# Mutating a minibinder against a HotDog ACOT-type domain

Target, a HotDog ACOT-type domain-containing protein from Bacteroidales (possibly one domain of it): MALEKVINYKMIKSEDLNHHGTLFAGRCSEWFVETSFIAAGSRLNPKHIVCLKVHGLEFLHPMRLGNILGFESSIVHVGRTTLTVYTKIHEINSPNIKRLDGFITFCYVDNESKSTPHNLTLEFSTEEEKHLHERAANLMQSRD

Starting minibinder, 72 residues: SEDERFLKFLAQALREELKKEGKSTPLVREMVEEAVNEPNAFQGIASLAAVILNFGIDSSAVLKQGEELLAQ

Modelled complex:
Amino acid sequence: MALEKVINYKMIKSEDLNHHGTLFAGRCSEWFVETSFIAAGSRLNPKHIVCLKVHGLEFLHPMRLGNILGFESSIVHVGRTTLTVYTKIHEINSPNIKRLDGFITFCYVDNESKSTPHNLTLEFSTEEEKHLHERAANLMQSRD
Amino acid sequence: SEDERFLKFLAQALREELKKEGKSTPLVREMVEEAVNEPNAFQGIASLAAVILNFGIDSSAVLKQGEELLAQ
């Protein structure tokens, strides 16, 4: 199955800023996690998905009042009971420049909150998708 | 740093909310402590946001409380 991106947009307002005039880390984190969860929940019942780990976060460029952010999330790795979502953030007027990116690994669980197989498989159609898959796999194997 | 201070106060607010809602299990407490001990404070803040989402906590309330503690 081809990787399908979930895209969400947020406009930065004055209440979203810290006293330095940049996007507050708490707000950005909330949006990052939310969009990543939506990507996982697009394929599996959200009731059965639990976030295990946020990893590989890279903050590249500050985000400021009036910026409109696009959050692009896709599942890039699946294990037996896990799935890893890659999310990148861009500004609408410069979509090829990453502002922040990172990975979230989720676990699929049963009604007793125990890990259980999800039976998803992934197929990659581009070299970028294969590269993201390899990055996710390396992060999962390197717990250090 | 300011992110390190916010992480600490956000964790304080989240612990209190988890207790109020009867959701402060050993697993959840461990996840909060792992986030607090994250060397990259921004990653720690994101990990706490993930706990908030996982357990259906009111993120607006917890984030606002953390910001208020930071401002003191």

The site spans a target helix carrying A25, G26, S29, E30, V33 and F37, a strand carrying V50, C51 and V54, and loops carrying H19, H20, F24 and L57. The binder's third helix lies against the target helix and strand, while its first and fourth helices meet the surface around target F24.

Every structure and outcome here reflects a computer prediction of the interface, not a laboratory measurement. Mutations are always in the binder, and the starting design is the first lead.

1. Would N40→D + A46→N help or hurt the interaction with the target? The prediction is that they hurt badly. Binder N40 and A46 only graze the target, A46 near target S29, V33, V54 and L57. The mutant cannot be placed reliably. Asparagine may be too large for alanine's space, but the new charge at 40 could also be responsible.

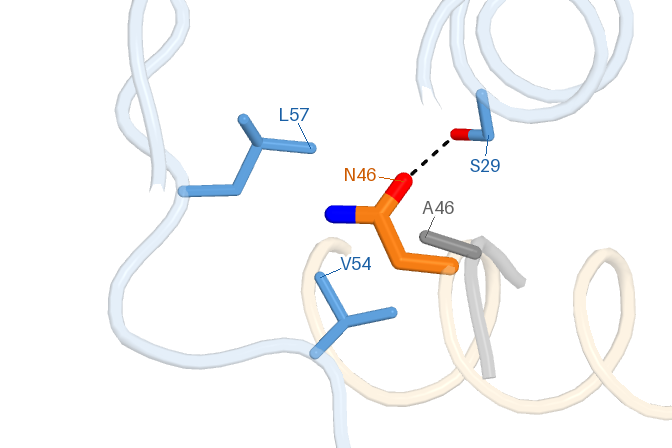
A46→N beside target S29, V54 and L57, with the old side chain gray, the new one orange and target residues blue. In every panel, a dashed line is a polar contact in that particular model; the text follows the consensus of the predictions, so the two can differ.

2. Does E2→Y + F42→Y improve or worsen binding? It worsens predicted binding. In the current lead, E2 hydrogen-bonds to target H19 and H20, and F42 rests against target A25, C28 and L100. No dependable arrangement emerges for the mutant. Tyrosine's hydroxyl may suit that nonpolar patch poorly, though neither mutation is tested alone.

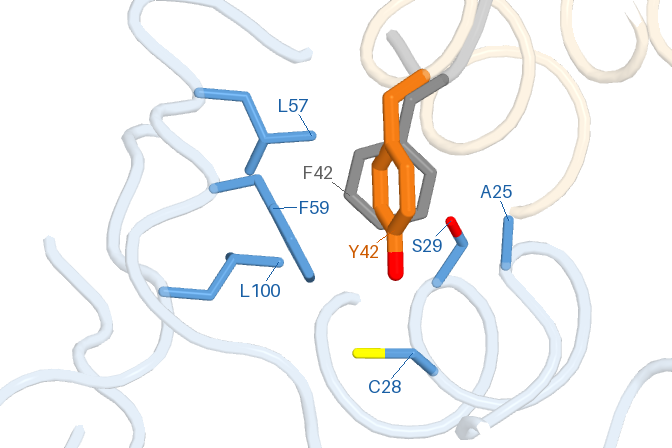
F42→Y among target A25, C28, L57 and L100.

3. Would ordering E17→R + E67→Q give a better binder? Yes, a better one is predicted. Binder position 17 makes no lasting target contact in either form, and position 67 leans on target F24 before and after, so the contacts do not explain the gain. Both mutations carry forward into the current lead.

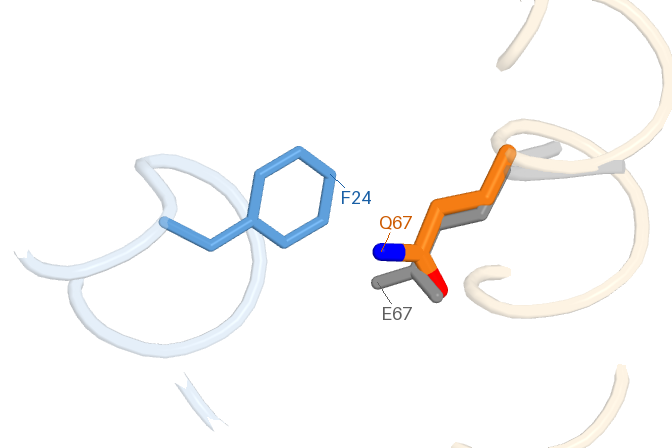
E67→Q next to target F24.

4. Which binds more tightly, the Q43→E + A50→I + Q67→E mutant or the current lead? The current lead, by a wide computed margin. Its Q43 hydrogen-bonds to the backbone of target L57, A50 fits against target C51, and Q67 touches target F24. The mutant's placement is uncertain. Isoleucine may crowd the strand, but the mutant also adds two negative charges.

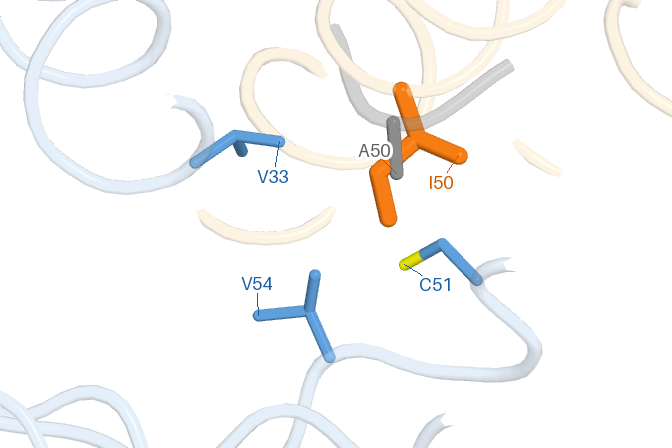
A50→I with target V33, C51 and V54.

5. Could E2→P + N54→R give the binder a tighter hold? No, the modelled hold is far looser. Binder E2 hydrogen-bonds to target H20, and binder N54 to the backbone of target C51. The mutant yields no trustworthy complex. Proline has no polar side chain, and arginine is probably too long to stand in for a short amide at the strand.

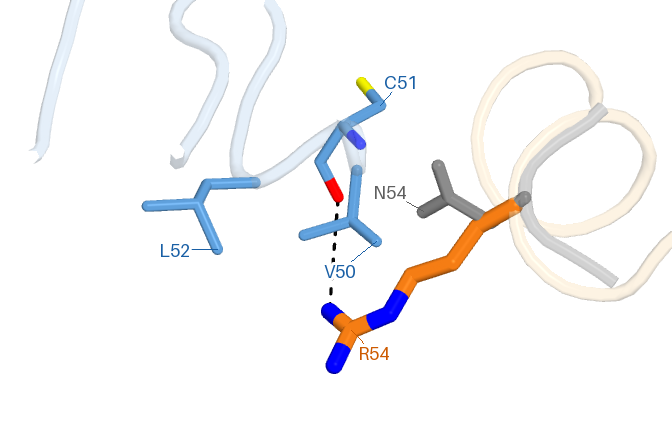
N54→R alongside target V50, C51 and L52.

6. Tighter or looser binding after F42→H + A50→S? Much looser, according to the prediction. Binder F42 sits among target A25, C28, L57 and L100, and A50 meets target C51. Both replacements bring polar groups to largely nonpolar surfaces, which may be why the mutant finds no convincing position.

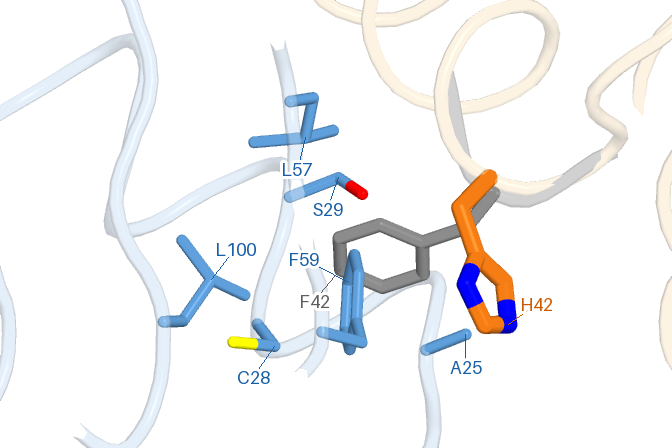
F42→H among target A25, C28, L57 and L100.

7. Would Q43→E + S60→Y help or hurt the interaction? They are predicted to hurt it greatly. Binder E43 keeps glutamine's contacts with target L57, and adds contact with target H55 and a hydrogen bond to the backbone of target G56. Binder S60 brushes target E30, whereas Y60 has no consistent partner. These contacts do not account for so large a loss.

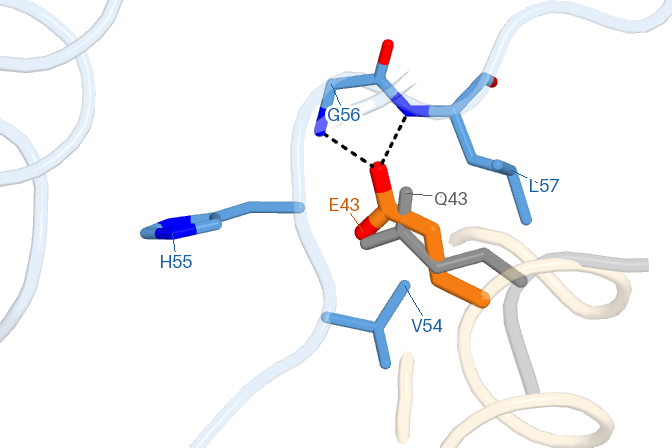
Q43→E beside target V54, H55, G56 and L57.

8. Does F42→L + A46→E improve or worsen binding? It sharply worsens computed binding, leaving no reliable complex to inspect. Leucine keeps position 42 nonpolar, though smaller. Glutamate puts bulk and charge where alanine lies close to target V33, V54 and L57, making it the likelier culprit on chemical grounds.

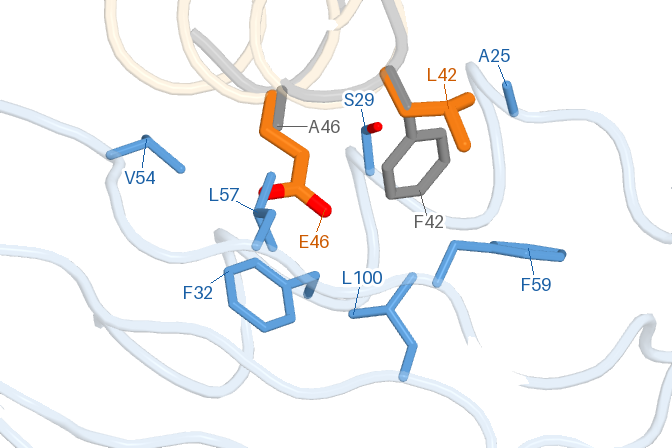
F42→L + A46→E laid onto the earlier design's pose, with target A25, S29, V54 and L57.

9. Would ordering E2→L + F42→H + A49→T give a better binder? No, a far worse one is expected. Binder position 2 trades its hydrogen bond to target H20 for contact with target N18. H42 touches target F59 instead of phenylalanine's nonpolar patch, and T49 reaches beyond target S29 to target E30 and V33. Histidine at 42 has now fared poorly twice, though never alone.

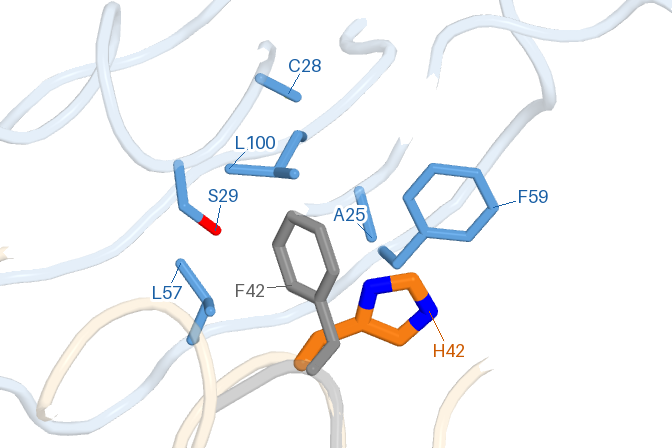
F42→H with target A25, C28, F59 and L100.

10. Which binds more tightly, the L53→I + N54→F + L63→N mutant or the current lead? The prediction strongly favors the current lead. There, L53 covers target V33 and F37, N54 bonds to the backbone of target C51, and L63 lies over target G26 and E30. The mutant's position is unresolved. Phenylalanine cannot make asparagine's hydrogen bond, and replacing the leucines may spoil their fit.

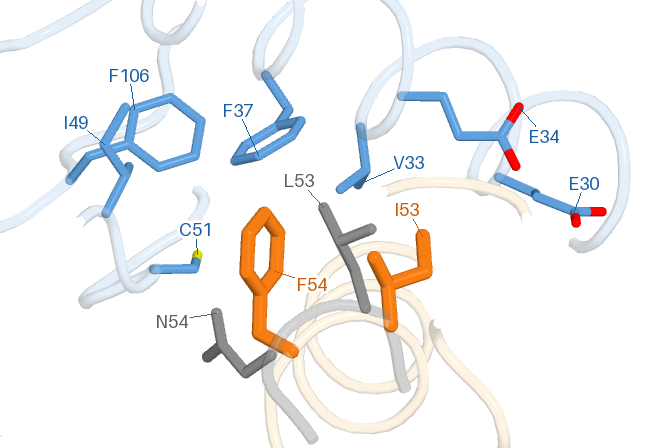
L53→I + N54→F near target V33, F37 and C51.

11. Could Q43→E alone give a tighter hold? No, the predicted hold is looser. As in mutant 7, E43 retains target L57 and gains target H55 and the backbone of target G56, so extra contacts need not mean a better design. The loss is smaller than in mutant 7, suggesting that S60→Y did additional harm there.

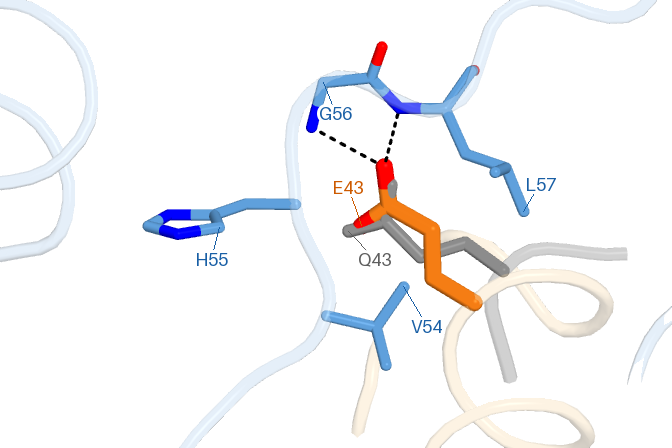
Q43→E with target V54, H55, G56 and L57.

12. Tighter or looser binding after F42→L + Q43→R + A49→M? Tighter, as modelled. Binder L42 keeps target A25 and L57 but gives up target C28 and L100. R43 loses glutamine's backbone hydrogen bond and lies along target V54, H55 and L57. M49 spans target S29 and E30, where alanine met only the serine. The longer side chains may cover the site better, but none can be credited alone. All three join the current lead.

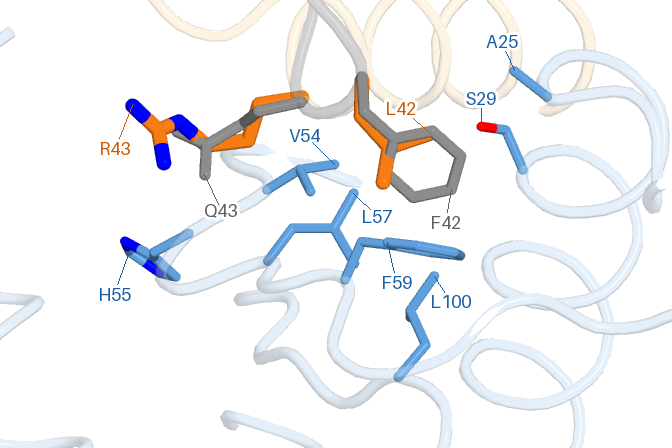
F42→L + Q43→R among target A25, V54, H55 and L57.

13. Would A46→E + L63→A help or hurt the interaction? They hurt the predicted interaction severely. In the current lead, A46 nestles against target V54 and L63 against target G26 and E30. The mutant cannot be positioned with any certainty. Alanine probably leaves a gap at 63, and every mutant that enlarges 46 has fared badly, suggesting little room there.

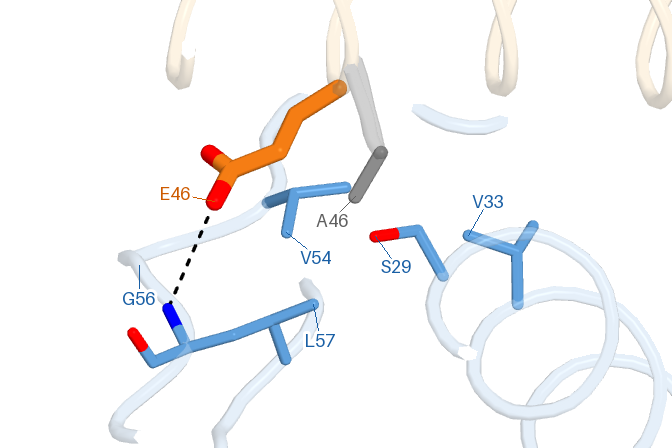
A46→E beside target S29, V33, V54 and L57.

14. Does R43→E improve or worsen binding? It improves predicted binding and enters the current lead. Glutamate touches target V54, H55 and L57, as arginine did. Elsewhere, binder E2 settles against target H20, while binder N40 and Q67 gain hydrogen bonds to the backbones of target L17's neighbourhood and the far loop: N40 to target L57, and Q67 to target E15. The gain may come from a small shift in how the binder sits. Mutant 11 tested glutamate against glutamine and with different residues at 42 and 49, so context may matter.

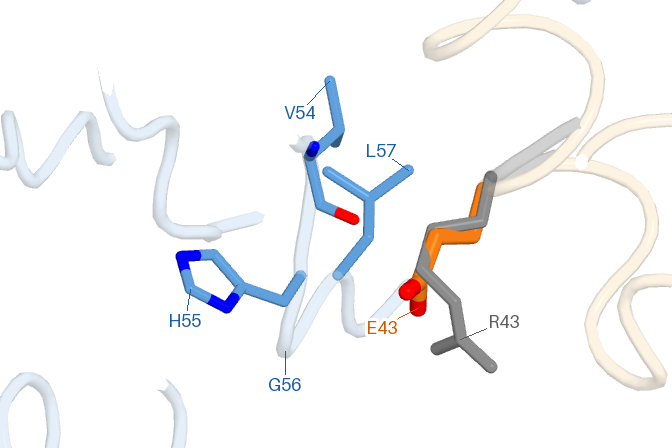
R43→E alongside target V54, H55, G56 and L57.

15. Would ordering M49→I give a better binder? No, it is predicted to be worse. Isoleucine keeps target S29 and E30 and adds target V33. Binder E43 gains a bond to the backbone of target G56, and L63 touches target E30. However, E2 no longer rests against target H20, and Q67 loses its bonds to the backbones of target E15 and L17. Branching near the binder's backbone may tilt it away from those residues.

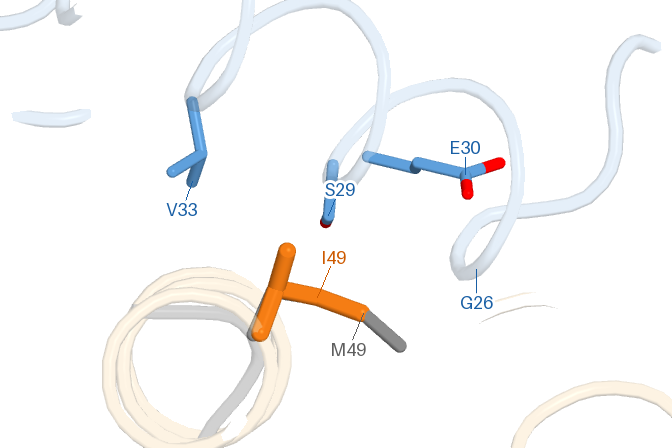
M49→I against target G26, S29, E30 and V33.

16. Which binds more tightly, the M49→I + S60→D + Q65→R mutant or the current lead? The current lead, by prediction. I49 again reaches target V33, with the same losses at binder E2 and Q67. Where serine had no stable contact, D60 forms a salt bridge with target R27 but also approaches the negative target E30, which may cancel the benefit. Position 65 has no regular partner either way.

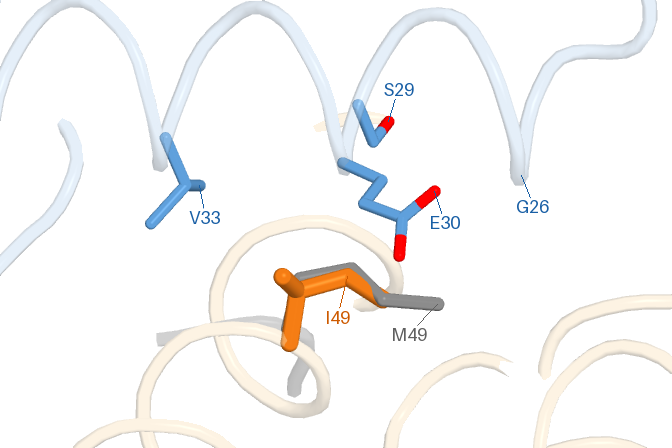
M49→I with target G26, S29, E30 and V33.

17. Could M49→W give a tighter hold? No, the computed hold is far looser. Tryptophan keeps target S29 and E30, adds target V33 and hydrogen-bonds to the backbone of target G26. Binder E43 and I45 also gain contacts. Yet binder S59 loses its hydrogen bond to target E30, L63 leaves target G26, and E2 loses its close fit with target H20. The bulky ring may pry the flanking helices away.

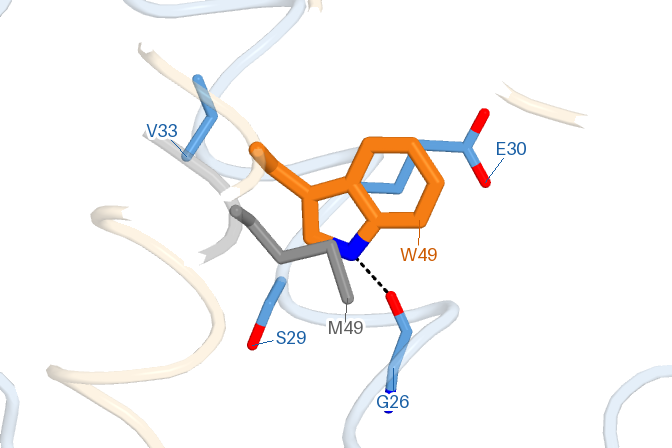
M49→W against target G26, S29, E30 and V33.

The best design overall is mutant 14, which carries E17→R + F42→L + Q43→E + A49→M + E67→Q relative to the start. It is predicted to bind far better than the starting design, with a confidently modelled interface.

Final sequence: SEDERFLKFLAQALRERLKKEGKSTPLVREMVEEAVNEPNALEGIASLMAVILNFGIDSSAVLKQGQELLAQ

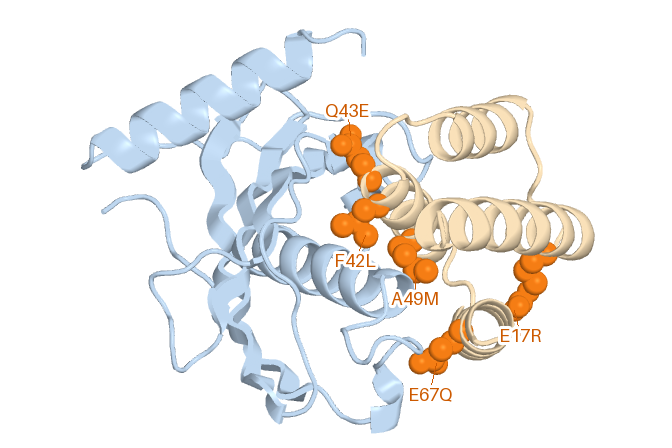
The whole final complex, with the target pale blue, the binder pale orange and side chains that differ from the start as orange spheres.

The predictions favor a closely fitted, mostly nonpolar third helix. It offers leucine at 42 to target A25 and L57, alanines at 46 and 50 to target V54 and C51, and leucine at 53 to target V33 and F37. At 49, over target S29 and E30, flexible methionine beats both isoleucine and tryptophan in single mutations. Most other preferences rest on combined mutations and are less certain.

Around that core, the favored design uses amides to reach the target's backbone: binder N40 to target L57, N54 to target C51, and Q67 to target E15 and L17. Binder E2 bonds to target H19 and H20, and S59 to target E30, while binder F6, L63 and L70 cover target F24. Glutamate beats arginine at 43 alongside L42 and M49, but loses to glutamine without them.

The predictions argue against enlarging 46 or 50, polar rings at 42, large replacements for N54, and branched or bulky side chains at 49. New contacts at the centre appear to be a poor trade when they cost the binder its contacts around target E15, L17 and H20.